Changing an antibody Fv against a bacterial BD-FAE-like domain-containing protein

The binder covered a helical stretch of a bacterial BD-FAE-like domain-containing protein, together with the neighbouring strand and loop residues. This surface mixed charged side chains with aromatic and aliphatic ones. All structures and binding outcomes here were computed rather than measured, and they may be mistaken.

Target sequence: MSYDIKVEDVEYIRHAGAPLLARLYRPQGTGPFPIMVELHGGAWCRSDRLADKVIHEPLARSGVIVAAPDWRQPPVAPYPASFQDIHYAIRWLKARANDLGSRPDMVGSMGN

Starting Fv: VH: EVQLVESGGGLVQPGGSLRLSCAASEFTVSEYAMSWVRQAPGKGLEWVSVIYITGRINYADSVKGRFTISRDNSKNTLYLQMNSLRAEDTGVYYCARSNLRRFDYWGQGTLVTVSS VL: DIQMTQSPSSLSASVGDRVTITCQASQDVTDDVNWYQQKPGKAPKLLIFDASLLHTGVPSRFSASGSGTDFTFTISSLQPEDIATYYCHQSYSESETFGQGTRLEIK

Backbone model:
Amino acid sequence: MSYDIKVEDVEYIRHAGAPLLARLYRPQGTGPFPIMVELHGGAWCRSDRLADKVIHEPLARSGVIVAAPDWRQPPVAPYPASFQDIHYAIRWLKARANDLGSRPDMVGSMGN
Amino acid sequence: EVQLVESGGGLVQPGGSLRLSCAASEFTVSEYAMSWVRQAPGKGLEWVSVIYITGRINYADSVKGRFTISRDNSKNTLYLQMNSLRAEDTGVYYCARSNLRRFDYWGQGTLVTVSS
Amino acid sequence: DIQMTQSPSSLSASVGDRVTITCQASQDVTDDVNWYQQKPGKAPKLLIFDASLLHTGVPSRFSASGSGTDFTFTISSLQPEDIATYYCHQSYSESETFGQGTRLEIK
């Protein structure tokens, strides 16, 4: 019970010409698969979309679309910029859930 | 390069049927939402139908009950079965790939003419 | 359905001119607006997505902005190859809609 996965980076927002990417770990199949927005990384200033790769791939192989967004962090931007970007990323993914092999009502988030 | 090639258009009388095909290359149709978009002569673009990765389908109200979108993953092909055709269905029918809510690749279209 | 209203319906401009096209949505569509170029006899081609982001390979003279209901598309310096009809497109709802198009000609 293991899906092949496709991993891709997508731009979900741009601030003053600087893109923010989300890494998507997408199980291959018809689904529907839930989308889990992974907000891992412990301290806000040390998190990026590449953190916790070791968790992302096994979860995706089990049939979950894992989305690991980047967000603005200090010192680049003070709180609450990170919170604003995370909320936008979740809404952005909900709007696109049908295009990803999911449904809008199957999008959730997870932290450490 | 991604390519989409439509076929199956032609002249048909009102009440008739046609089946359009869209053969895809350089990508797998089941990995994207796929849509049909049409354009009446001299007019703008009108979205017709979508089939999502999951197989869920939606239609424009103007075609609901008359048109059926489908795909055959073994042939990497999208279809539009058009029944009970009307004069207002006349136009060029484009196959389009949806990538995150935008149509990033389009075929060149196939002309459907519904006329007595 | 969400209506997308483009202005103007047609326009003529000279090579080198700045060209601006607007699009108004009948309700808030966030930034889920895309812009397409369609040259005569050809399929549409994606230029801009998510209101302001340039699709790969699109020249930098094309730009767009907007959010909510009001959207603007700009060609900073018109070139002869830009003769086309331009469409805005909302993908906010599953019932997607296009503007009526703006036909651009060279004087």

Residues are numbered sequentially along each chain, not by an antibody convention. Each round was made from, and compared with, the working design, meaning the best one up to that point.

Round 1. The changes were heavy-chain L100->Y / light-chain D32->Y. The leucine, in CDR-H3, had packed against target V10, R96 and L100, with a backbone hydrogen bond to target D99. The aspartate, in CDR-L1, had formed a salt bridge with target R96. Computed binding went down sharply, and no reliable pose emerged. Crowding at the leucine's site or loss of the charge pair could each have been responsible.

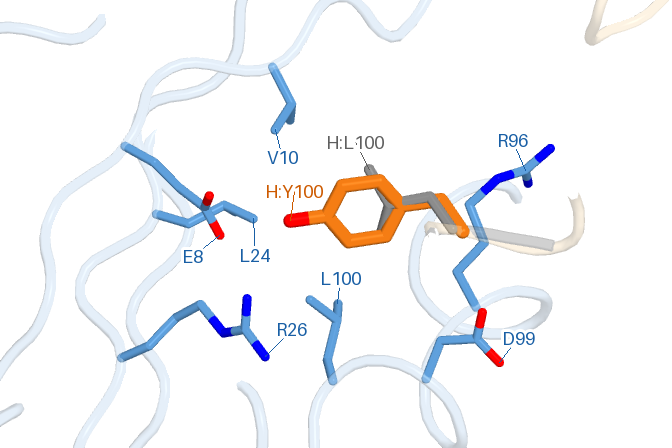
Heavy-chain L100->Y on the earlier pose near target V10, R96 and L100, with the old side chain gray, the new one orange and target residues blue. These views use one predicted model apiece and draw its polar contacts as dashes; only those that persist from model to model count as bonds in the text.

Round 2. Heavy-chain Y52->T replaced a CDR-H2 ring that had rested against target N98. The variant was expected to be a much weaker binder and could not be placed with confidence. Threonine was probably too short to supply the ring's packing.

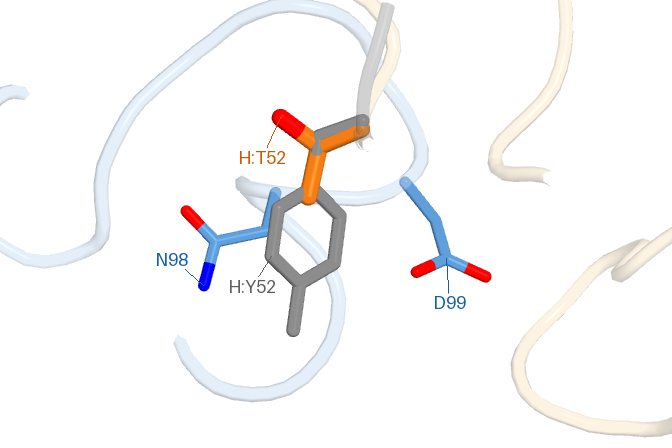
Heavy-chain Y52->T on the earlier pose, beside target N98 and D99.

Round 3. Heavy-chain Y32->L / I53->F altered a CDR-H1 tyrosine that had grazed target K6 and a CDR-H2 isoleucine that had packed against target G101. The modelled interface deteriorated badly, leaving the pose uncertain. Phenylalanine may have been too bulky against the target's loop, though the tyrosine's loss could also have mattered.

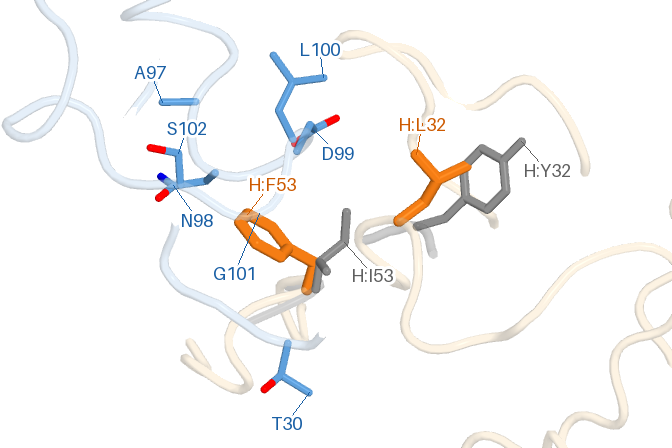
Heavy-chain Y32->L / I53->F on the earlier pose, with target T30, L100 and G101.

Round 4. Heavy-chain L100->E put a carboxylate where leucine had lain against target V10, R96 and L100. This was expected to hurt greatly, and no dependable pose was found. Despite the nearby arginine, the site apparently needed a nonpolar group, since burying a charge is costly.

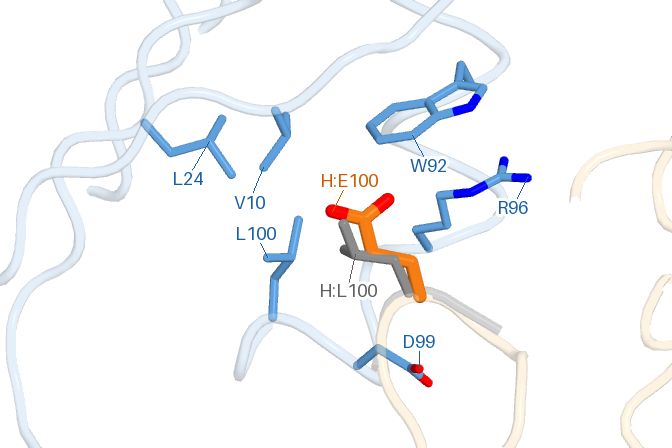
Heavy-chain L100->E on the earlier pose, among target V10, W92, R96 and L100.

Round 5. Heavy-chain N99->Y enlarged a CDR-H3 residue that had made only glancing contact with target D99. Computed binding went up, and this became the working design. The tyrosine packed against target E8 and hydrogen-bonded to it, so its length probably let an underused position reach the strand. Heavy-chain L100 also gained a backbone hydrogen bond to target R96, and light-chain D31 gained packing against target Y88.

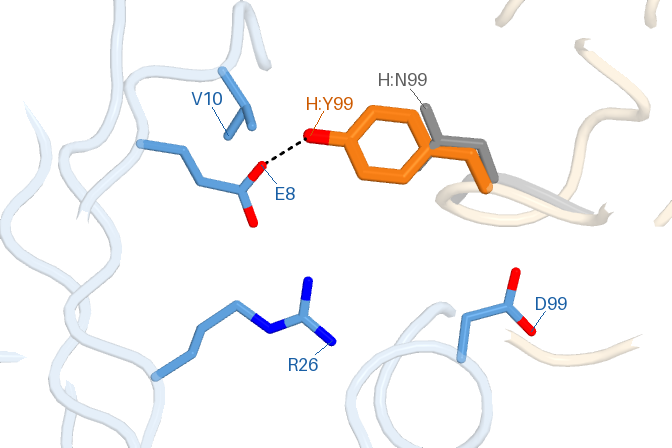
Heavy-chain N99->Y with target E8, V10, R26 and D99.

Round 6. Light-chain D31->L replaced a CDR-L1 aspartate that had hydrogen-bonded to target Y88 and packed against it. The modelled interface deteriorated severely, with no trustworthy pose. Leucine's side chain could not accept a hydrogen bond, suggesting that the polar contact mattered more than added hydrophobic surface.

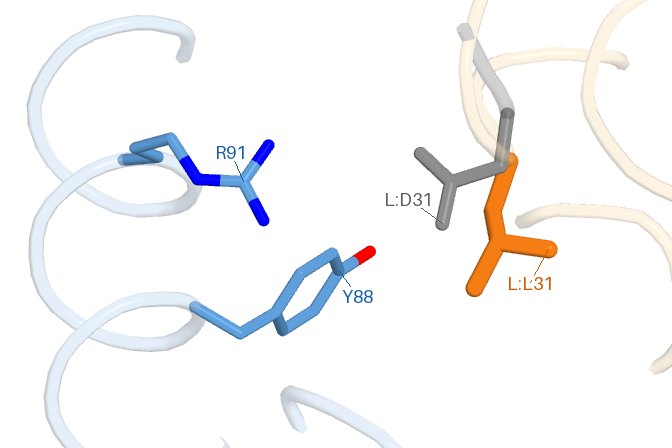
Light-chain D31->L beside target Y88 and R91.

Round 7. Heavy-chain S98, in CDR-H3, had hydrogen-bonded to target D99, and the change was S98->D. A far weaker binder was expected, and its placement was unresolved. Aspartate removed the hydroxyl donor and probably set two negative charges against each other.

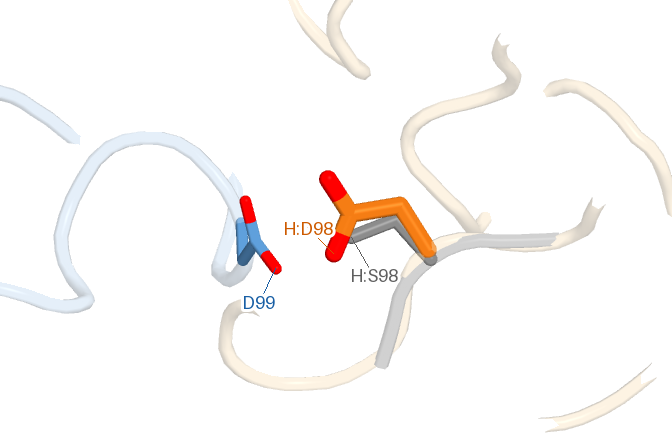
Heavy-chain S98->D on the earlier pose, next to target D99.

Round 8. Heavy-chain Y52->T / I53->T shrank the residues that had packed against target N98 and against target L100 and G101, respectively. Computed binding went down steeply, without a settled pose. The tyrosine change alone had done as much in round 2, so little could be inferred about the isoleucine.

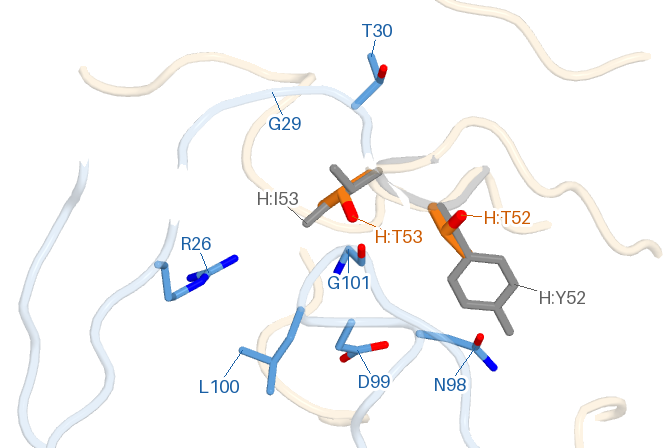
Heavy-chain Y52->T / I53->T on the earlier pose, near target N98, L100 and G101.

Round 9. Light-chain D32->Y / L53->Y replaced the aspartate paired with target R96 and a CDR-L2 leucine lying against target E11 and R14. The pair was expected to hurt badly and gave no convincing pose. As in round 1, losing the salt bridge was a plausible cause, but a second change prevented a firm attribution.

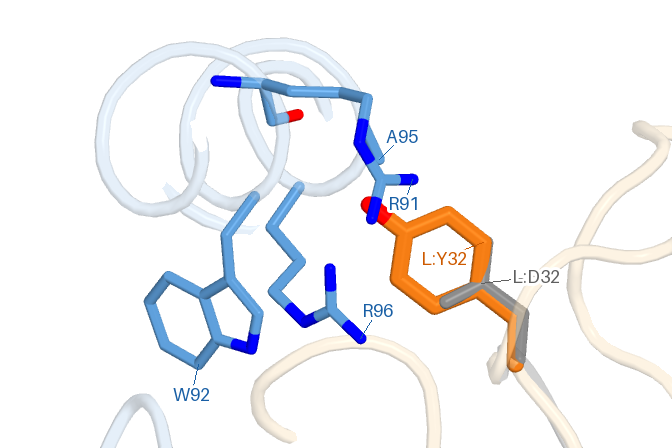
Light-chain D32->Y on the earlier pose, with target W92, A95 and R96.

Round 10. Heavy-chain S98->G removed the side chain that had hydrogen-bonded to target D99. The modelled interface deteriorated greatly, and the pose became unreliable. Because glycine added no charge, repulsion could not explain both this result and round 7. The missing hydroxyl was the common factor, although glycine may also have loosened the loop.

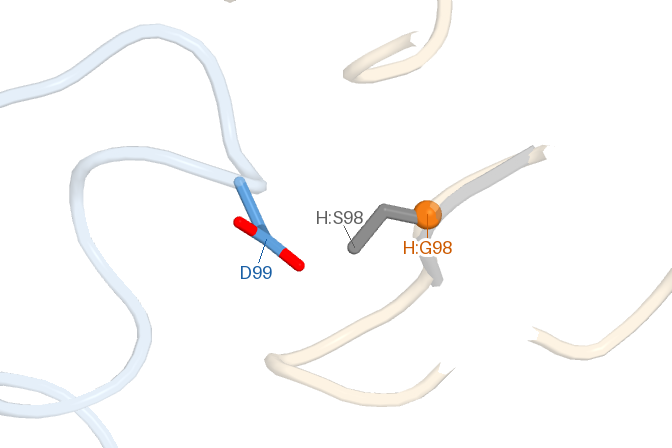
Heavy-chain S98->G on the earlier pose, facing target D99.

Round 11. Light-chain D50->V / L53->K changed two CDR-L2 residues. The aspartate had hydrogen-bonded to target W92 and formed a salt bridge with target R96, while the leucine had packed against target E11 and R14. Computed binding went far down, with no credible placement. Valine offered no polar partner, and lysine may have been repelled by target R14, but the effects were not separated.

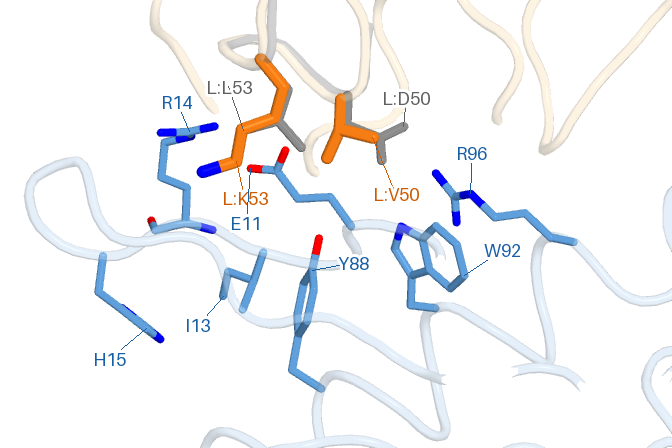
Light-chain D50->V / L53->K on the earlier pose, near target E11, R14, W92 and R96.

Round 12. Heavy-chain L100->I / R101->Y altered adjacent CDR-H3 residues whose backbones had both bonded to target D99. The leucine had packed against target V10, W92, R96 and L100, with another backbone bond to R96, and the arginine lay against target R96 and D99. The variant was expected to be a much weaker binder, and its pose was doubtful. Isoleucine's earlier branching or tyrosine's bulk may have disturbed the loop's fit.

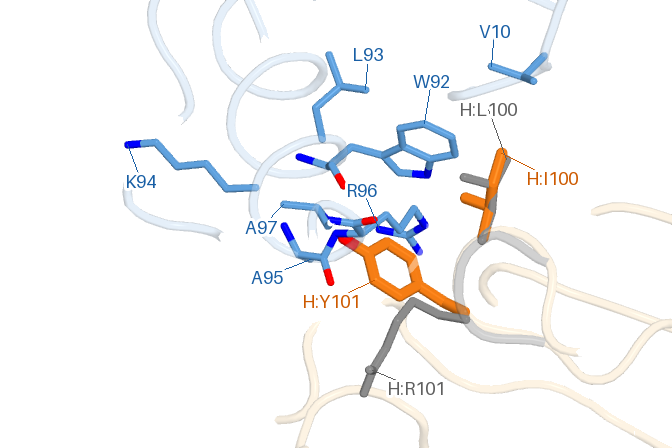
Heavy-chain L100->I / R101->Y on the earlier pose, with target V10, W92, A95 and R96.

Round 13. Light-chain E94->S shortened a CDR-L3 residue that had hydrogen-bonded to target N98. This was expected to hurt severely, and no firm pose resulted. Serine, though polar, probably could not span the distance.

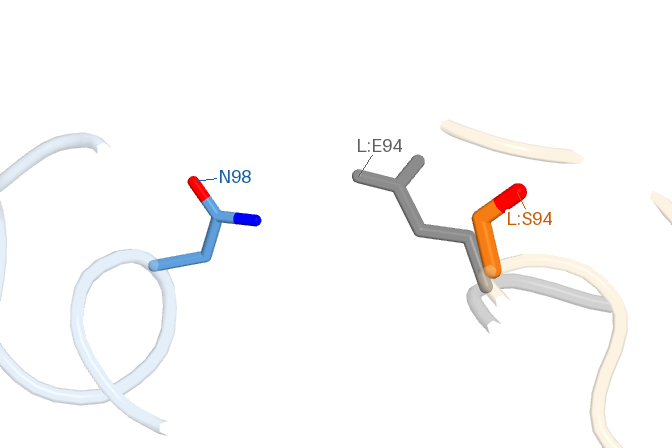
Light-chain E94->S on the earlier pose, opposite target N98.

Round 14. The changes were heavy-chain R101->T / light-chain E96->Y. The arginine had packed against target R96 and D99, with a backbone bond to D99, whereas the CDR-L3 glutamate had no consistent target contact. The modelled interface improved greatly, and both changes entered the working design. Threonine kept the backbone bond and the packing against target R96, while tyrosine only brushed target D99. Heavy-chain L100 lost its backbone bond to target R96. These contacts did not explain the gain. Removing like charges near target R96 and D99 may have contributed, but neither change was tested alone.

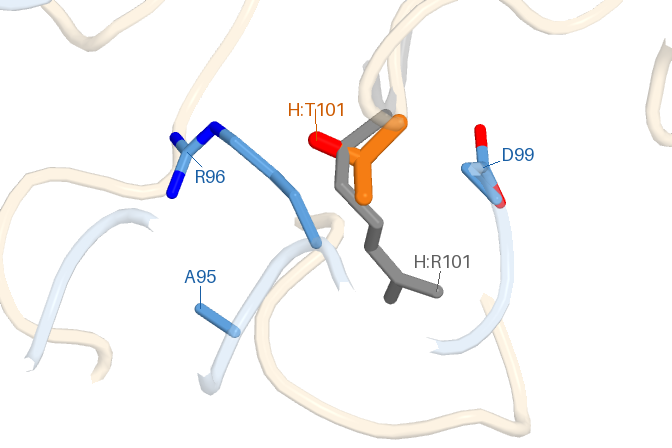
Heavy-chain R101->T beside target A95, R96 and D99.

Round 15. Heavy-chain E31->D / T101->G shortened a CDR-H1 glutamate salt-bridged to target K6 and removed the threonine side chain lying against target R96. Computed binding went down. The aspartate lost the bridge and just skimmed target R26 and Q28, while glycine kept only the backbone bond to target D99. Either loss could have accounted for the decline.

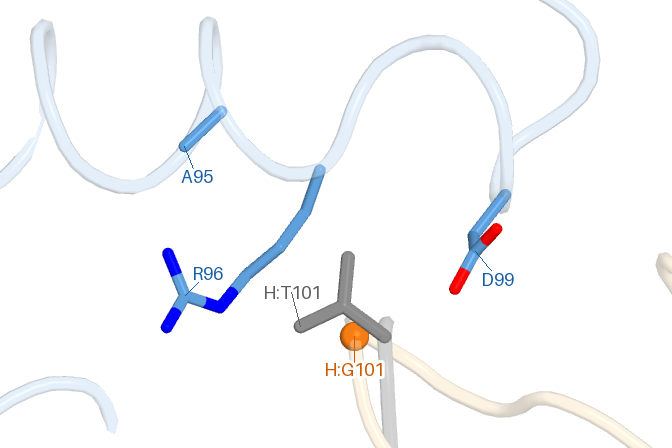
Heavy-chain T101->G near target A95, R96 and D99.

Round 16. Light-chain D50->T / S95->R replaced the aspartate bonded to target W92 and R96 and a CDR-L3 serine with no lasting target contact. A stronger binder was expected, and it became the working design. Threonine hydrogen-bonded to both target W92 and R96, while the arginine made no steady contact. Light-chain L53 extended its packing to target Y12 and I13, and heavy-chain L100 regained its backbone bond to target R96, although heavy-chain E31 lost its salt bridge. Closer seating against the strand may have helped, but the credit belonged to the pair.

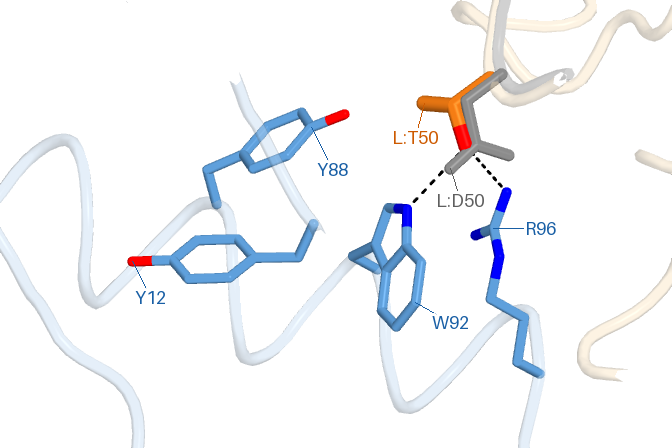
Light-chain D50->T with target Y12, Y88, W92 and R96.

Round 17. Heavy-chain Y52->K / T54->Y changed the ring against target N98 and a CDR-H2 threonine packed against target P32 and G101. The modelled interface deteriorated sharply, with no assured pose. Losing the ring again was a likely cause, though lysine's charge near target R103 or crowding by the new tyrosine could have contributed.

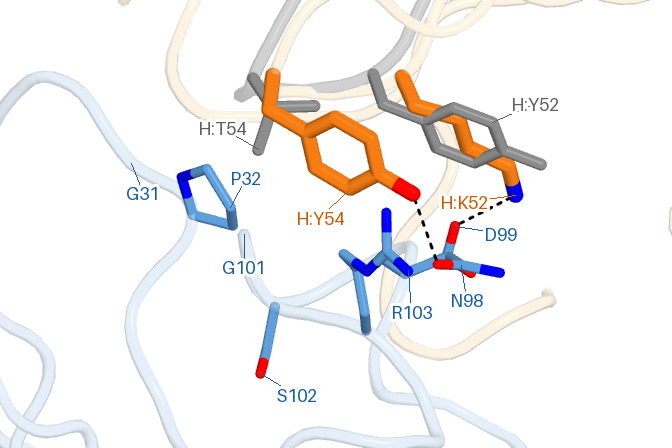
Heavy-chain Y52->K / T54->Y near target P32, N98, G101 and R103.

Round 18. Light-chain L53->Y replaced the leucine lying along target E11, Y12, I13 and R14. The variant was expected to be a weaker binder. Tyrosine hydrogen-bonded to the backbone of target R14 but packed against only E11 and R14. Also lost were heavy-chain Y99's packing on target E8, heavy-chain L100's backbone bond to target R96 and light-chain T50's bond to target W92. The larger ring probably shifted the binder, costing more than its new bond returned.

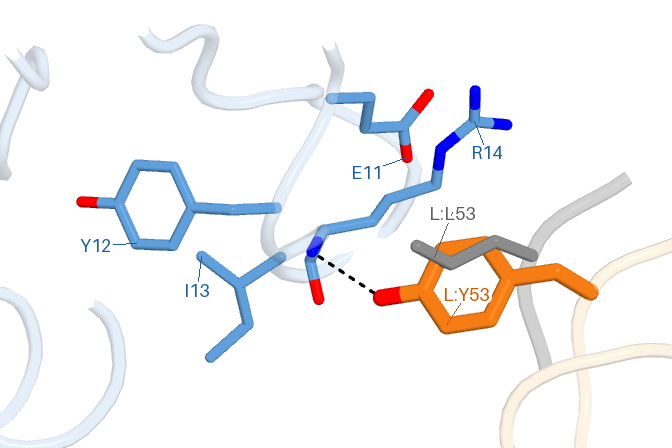
Light-chain L53->Y alongside target E11, Y12, I13 and R14.

The best design was the one from round 16, carrying heavy-chain N99->Y / R101->T and light-chain D50->T / S95->R / E96->Y. It had a confidently modelled interface and was expected to be a far stronger binder than the starting Fv.

Final Fv: VH: EVQLVESGGGLVQPGGSLRLSCAASEFTVSEYAMSWVRQAPGKGLEWVSVIYITGRINYADSVKGRFTISRDNSKNTLYLQMNSLRAEDTGVYYCARSYLTRFDYWGQGTLVTVSS VL: DIQMTQSPSSLSASVGDRVTITCQASQDVTDDVNWYQQKPGKAPKLLIFTASLLHTGVPSRFSASGSGTDFTFTISSLQPEDIATYYCHQSYSERYTFGQGTRLEIK

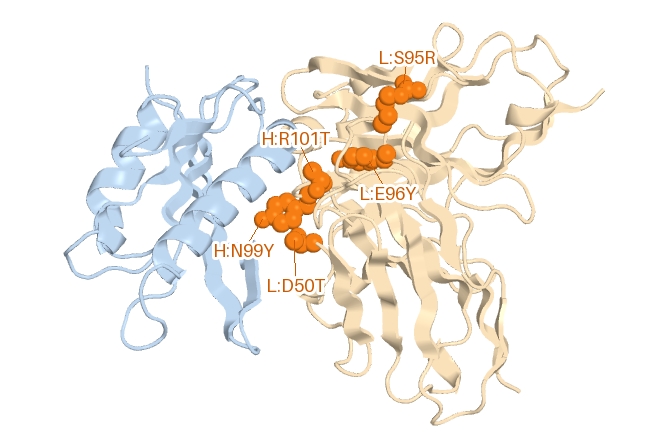
The final complex, with the target pale blue, the binder pale orange and side chains that differ from the start as orange spheres.

The predictions favored an interface centred on target R96, N98 and D99. In the heavy chain, that meant a hydroxyl at 98 for target D99, leucine at 100 against target V10, W92 and L100, and tyrosine at 52 against target N98. Tyrosine at heavy-chain 99 extended the interface to target E8, while heavy-chain I53 and T54 covered the loop at target G101. In the light chain, they favored aspartate at 31 for target Y88, glutamate's reach at 94 for target N98, and leucine at 53 along the strand.

Around target R96, the favored arrangement was light-chain D32 for the salt bridge, with threonines at light-chain 50 and heavy-chain 101. That evidence came from paired changes, and the threonines arrived with light-chain R95 and Y96, respectively. The predictions argued against burying a charge at heavy-chain 100, shrinking heavy-chain Y52, enlarging light-chain L53, or removing the side-chain hydrogen bonds of heavy-chain S98 and light-chain D31 and E94.